The target is a bacterial NYN domain-containing protein.

Target sequence: MRFSDQERTALFIDGANLYAATRSLGFEIDYRKLLDFFEGKSNLLRAYYYSALLETEEYSPLKPLTDWLAYNGYALVTKPAKEFTDALGRRRIKGNMDIELAIDMLELASSLDHAVLFSGDSDFRRLVEAVQRKGVRVTVVSSIRTSPPMIADELRRQADQFIELSDIVQHFARRPQEPRARGEREDEP

Starting minibinder: QSRRPSEREQEELFQLNRELFKLIGMSEEEARRMLRDAEDVDDFYNRLLDELMGYLARRFYGDFQ

A model of the two together, with the target as the first chain:
């Protein structure tokens, strides 16, 4: 993996896409360790976590979680999910963060040497190209080992570096709970 | 660095996140079990984030499996 502590680096995490990849690969992420891993390899300026969230009214039940993310060094970027009623009368929710992530990466490009995109979505190919034209290296983190592969071929080919998520997961996966089974039988919770 | 939350701390975390548990359809028993099983507060919030993302994936992103 090609990282340098001389490069101003930021992470751009498509939350839903990353979640899907981890479910398919069968692991869970420790987001504090994920941040530590990249801070150890680069001049990490910020990690942006993108998720469309349903927000109602003037307060958010998400505040404790978003405070925790901010405390751990993540900038949470959200938007209210838009509801609509489909032709069957069902309430559906429309929202992805592709545009928000893309605008942020483009606006921040003049302040970065290296952008790390956590997504395999082909819709990001043109974003990666545009950011590269601004003189920024782009690393894509995704997986070819999911079924079907989460990484689109055209995005993988566009990136300056592709990192297979399953190859680095040992650095930030939450530990399997084998000792948990033994602990449950003793002091009890 | 990490330490299981006390029963008092578990109750505080439960009340603080009560509306989120309701939003994502997590029963009170499931939430309290998550708090009892967590290795520390960070582990609890990591698990809670995963639950939220799973809830959203089932509602918003039918293409992600």

All structures and binding effects described here are predicted by computation, and none has been measured.

The first candidate carries N17Y in binder helix 1, and computed binding goes down sharply. The asparagine rests against target P64, and the tyrosine keeps that contact while hydrogen bonding to the backbone of target L65. The binder also shifts, and its E19 leaves target P61, so accommodating the new bond may cost more than it returns. The starting design remains the incumbent, the best so far.

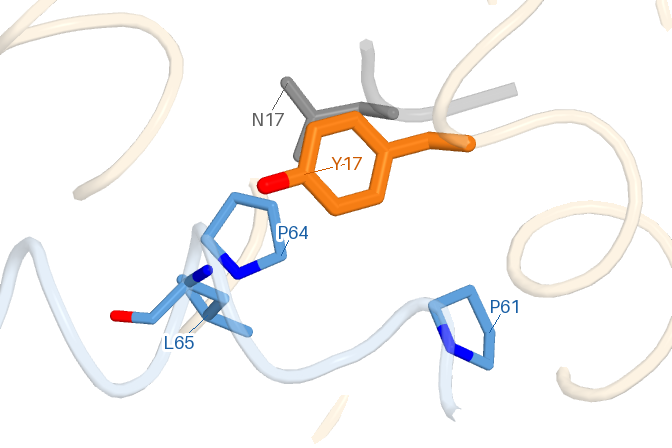
N17Y beside target P61, P64 and L65, with the old side chain gray, the new one orange and target residues blue. Throughout, dashed lines are the polar contacts of just the one model drawn; the text follows the consensus of the predictions, so the two can differ.

Y45K, in helix 3, greatly decreases predicted affinity and is discarded. The tyrosine covers target P64, L65 and W68, whereas the lysine candidate cannot be placed reliably on the target. A flexible, charged side chain is probably a poor substitute for a ring on this nonpolar patch.

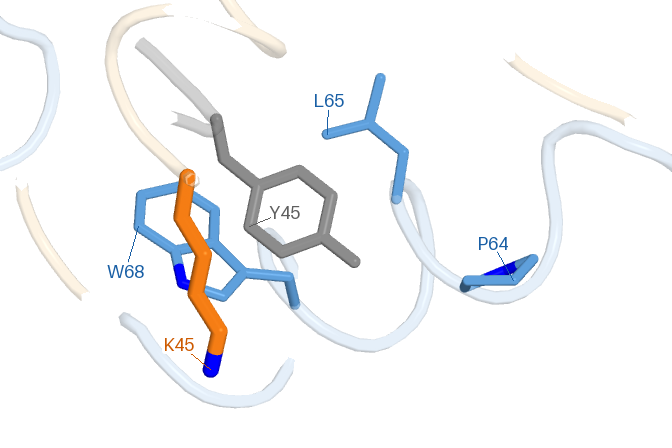
The Y45K site with target P64, L65 and W68.

Pairing N46Y with L49F in helix 3 leaves computed binding about level. At position 46, tyrosine gives up contact with target D30 and a hydrogen bond to the Y31 backbone, and lies against target Y31, R32, W68 and Y74. At 49, phenylalanine keeps the leucine's target partners, Y31, Y49 and L65, and adds L69. The binder moves, the broader packing yields no net benefit, and the incumbent stands.

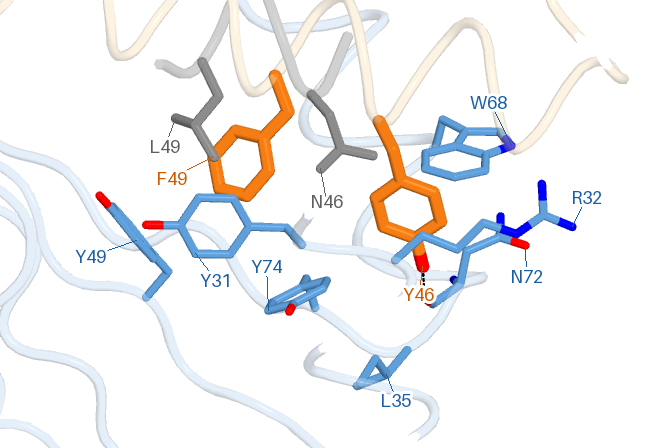
N46Y and L49F among target Y31, R32, L35, Y49, W68, N72 and Y74.

With D42Q, also in helix 3, predicted affinity decreases. The aspartate forms a salt bridge with target R32 and a hydrogen bond to W68, while glutamine hydrogen bonds to target R32 and N72. These neutral bonds apparently do not replace the charge pair in this pose, and D42 stays.

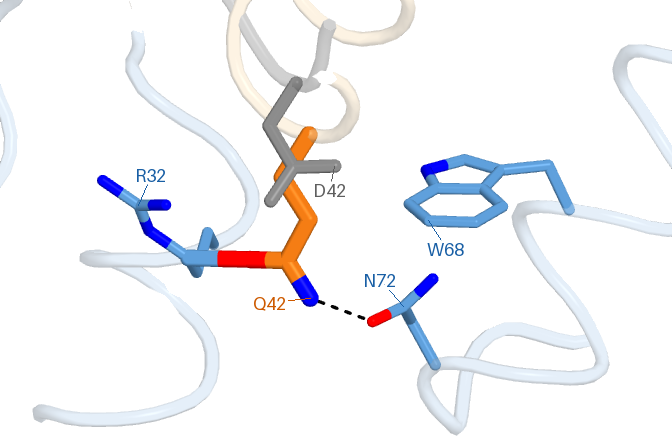
D42Q near target R32, W68 and N72.

The next candidate combines E19D in helix 1 with Y61F in helix 3, and computed binding goes up. The shorter acid still touches target P61. Without its hydroxyl, the ring at binder position 61 moves from target A16 to F84, and its backbone hydrogen bonds to that of target I93. Binder N46 and R59 also gain hydrogen bonds, to target D30 and the R91 backbone respectively. The local change is larger at 61, but neither mutation is tested alone. Both enter the incumbent.

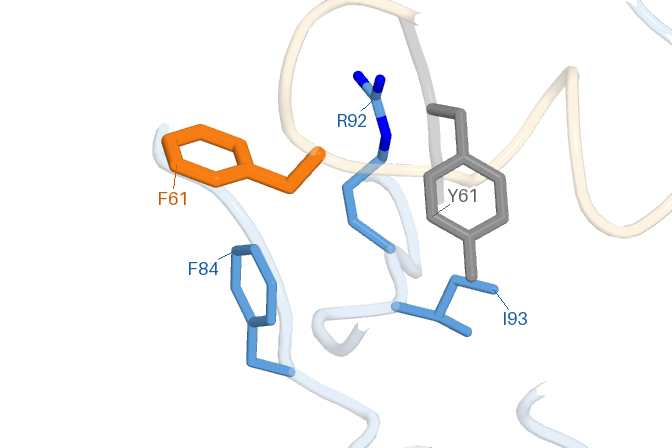
Y61F with target F84, R92 and I93, the old binder overlaid on the new pose.

R59M together with F61Y, both in helix 3, decreases predicted affinity. Methionine lies along target R91, R92 and I93 and keeps the backbone bond to I93, but loses the arginine's salt bridge to target E83 and hydrogen bond to the R91 backbone. The restored tyrosine returns to target A16, leaving F84 and I93. Either mutation could be responsible, and neither is kept.

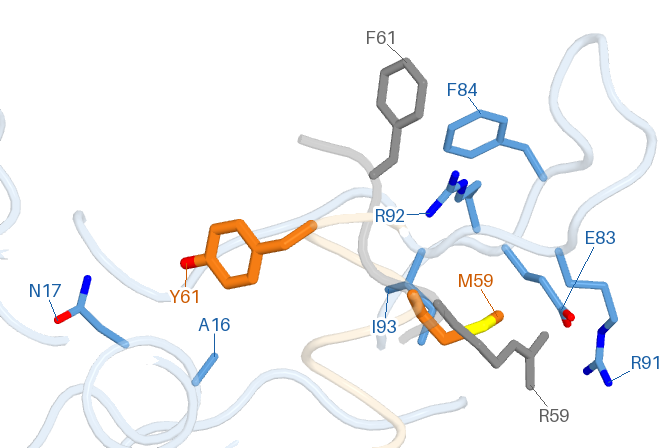
R59M and F61Y with target A16, N17, E83, F84, R91, R92 and I93.

When N46Y is made alone, predicted affinity increases. The asparagine's hydrogen bonds to target D30 and the Y31 backbone give way to a ring set against target R32, W68 and Y74, with a hydrogen bond to the N72 backbone. As the binder repositions, its Y55 and R59 form polar contacts with target E57, although its D42 loses the salt bridge to R32. Tyrosine appears to suit these largely aromatic surroundings and is carried forward. L49F may have masked this benefit earlier, but the incumbent has also changed since then.

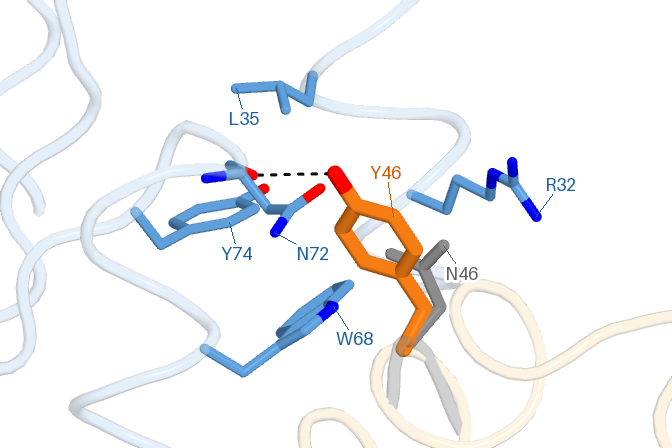
N46Y with target R32, L35, W68, N72 and Y74, the old binder overlaid on the new pose.

F60M, in helix 3, makes little difference to computed binding. The phenylalanine touches target A16, A52, I93 and G95; methionine retains A16 and I93 and adds a hydrogen bond from its backbone to target R92. New helix 1 contacts with target P61 and L62 may help offset the lost packing. The incumbent keeps F60.

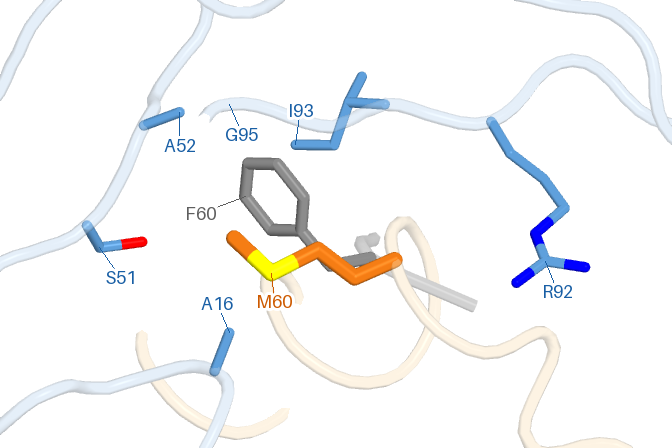
F60M among target A16, S51, A52, R92, I93 and G95.

Computed binding goes down steeply with Y46M. Methionine reaches only target R32, giving up W68, Y74 and the bond to N72, and binder Y55 loses its hydrogen bond to target E57. Nonpolar character alone seems insufficient at this position, and the tyrosine stays.

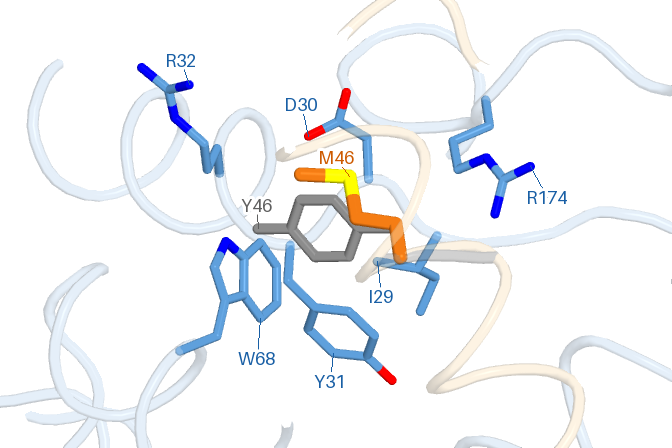
Y46M with target I29, D30, Y31, R32, W68 and R174, the old binder overlaid on the new pose.

A candidate bearing M53Q and F60L in helix 3 shows a large decrease in predicted affinity. The methionine lies against target Y31 and Y49. Glutamine leaves Y31, touches target G15, Y19 and Y49, and hydrogen bonds to S51 and the A16 backbone. Leucine at 60 gains a backbone bond to target R92 but keeps only I93 among the ring's packing partners. The binder shifts, and its Y46 loses the bond to target N72. The cost could come from burying a polar amide, removing the ring, or both, and the pair is dropped.

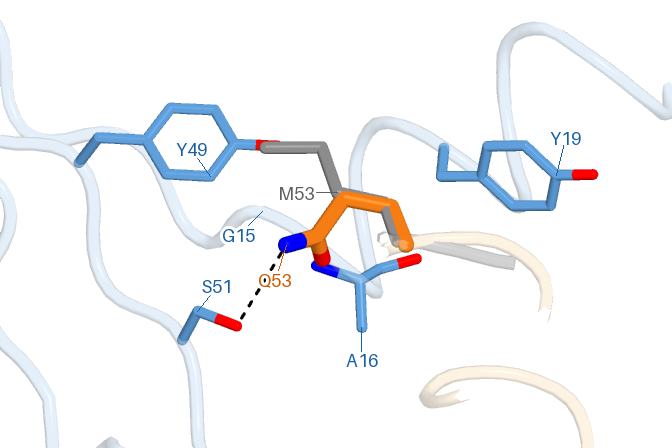
M53Q with target G15, A16, Y19, Y49 and S51, the old binder overlaid on the new pose.

N17F increases predicted affinity and joins the incumbent. Where the asparagine only grazes target P64 and L65, phenylalanine sits against both, and binder L20 gains target P61. This apparently outweighs the loss of contacts from binder Y45 and L49 to target L65, and of the hydrogen bond from binder D42 to target W68. The contrast with N17Y suggests that the patch accepts a ring but disfavors the hydroxyl, although the two mutations are made on different incumbents.

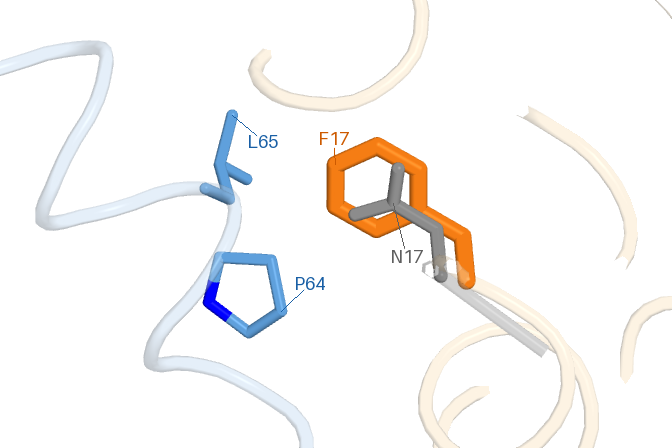
N17F beside target P64 and L65.

With E39K in a loop and A57F in helix 3, computed binding is essentially unchanged. Neither residue at 39 makes lasting contact with the target. The ring at 57 keeps target Y19 and adds Y49, but binder L23 and Y55 lose target E57 and binder D50 loses its packing against target Y31. These changes may cancel, and neither mutation is retained.

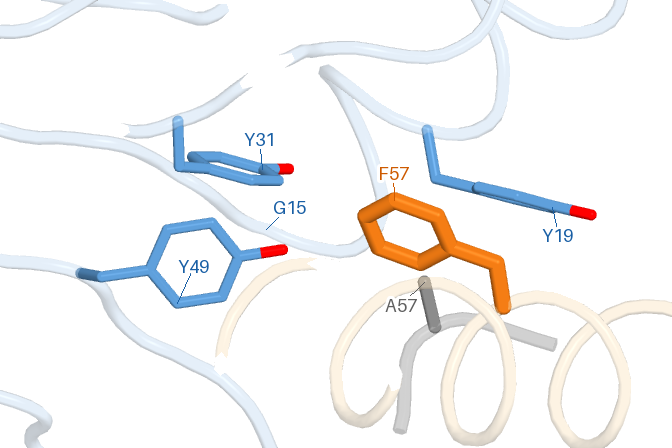
A57F near target G15, Y19, Y31 and Y49.

Combining F17N with F64G, in the binder's C-terminal tail, sends computed binding far down. Position 17 again only brushes target P64 and L65, and glycine removes the ring that rests on target R91. The reversal at 17 undoes an earlier gain, and the size of the drop suggests that F64 also contributes, though F64G is not tested alone. Both phenylalanines stay.

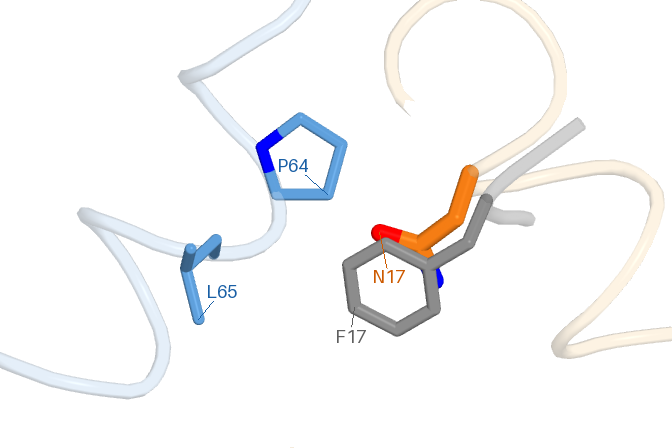
F17N beside target P64 and L65.

E30D in helix 2 and L48V in helix 3 together leave predicted affinity about the same. Position 30 goes from no stable contact to a glancing one with target R182, and both side chains at 48 only skim target L65. Such marginal contacts fit the lack of effect, and the incumbent is unchanged.

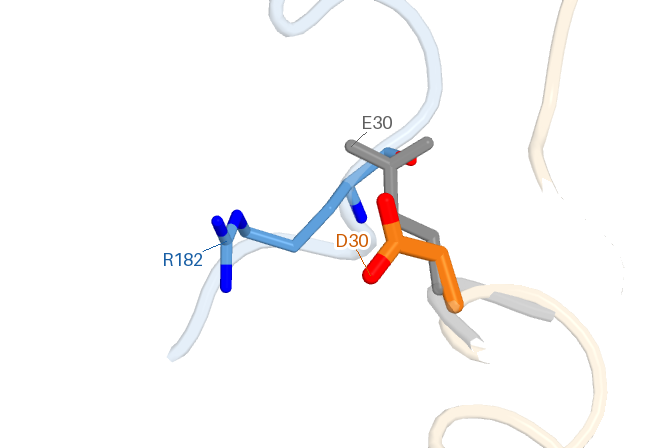
E30D near target R182.

Computed binding holds roughly steady with G62Q, in the tail. Glycine lies just within reach of target R91 and R92, and glutamine finds no lasting partner, so there seems little to gain or lose. The mutation is not adopted.

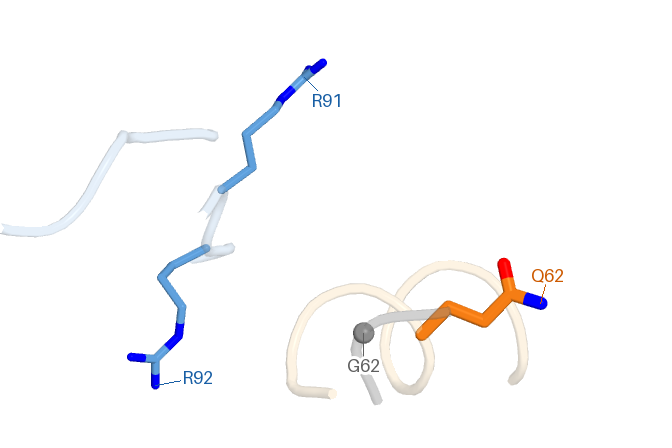
G62Q near target R91 and R92.

The best design overall carries N17F, E19D, N46Y and Y61F. Its predicted affinity is far higher than that of the starting design, and its interface is modelled with confidence.

Final sequence: QSRRPSEREQEELFQLFRDLFKLIGMSEEEARRMLRDAEDVDDFYYRLLDELMGYLARRFFGDFQ

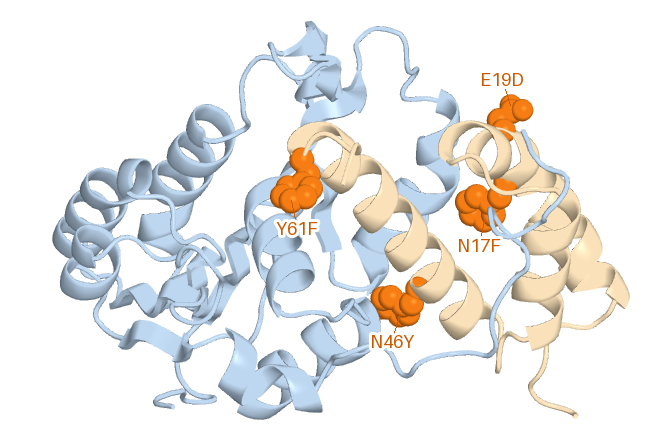
The final complex, with the target pale blue, the binder pale orange and side chains that differ from the start as orange spheres.

The predictions favor a binder that covers this target's nonpolar and aromatic patches with helix 3, supported by helix 1. Phenylalanine at 17 and leucines at 16 and 20 suit the patch formed by target P61, P64 and L65. Tyrosines at 45 and 46 engage target W68, with the latter also reaching Y74 and the N72 backbone, while nonpolar L49 and M53 meet target Y31. Near the binder's C-terminus, phenylalanines are favored: F60 sits on target A16, A52 and I93, F61 ends up against target Y19 and A20, and F64 rests on target R91. Methionine is tolerated at 60, and the evidence for 53, 61 and 64 comes only from paired mutations. Among polar residues, aspartate is preferred to glutamine at 42, and arginine at 59, which pairs with a target glutamate, is probably worth keeping.

The predictions disfavor lysine at 45, methionine at 46, tyrosine at 17 in the starting design, and glutamine at 53 combined with leucine at 60. The candidates with extra bulk at 49 or 57, or with changes at the peripheral positions 30, 39, 48 and 62, bring no clear gain in computed binding.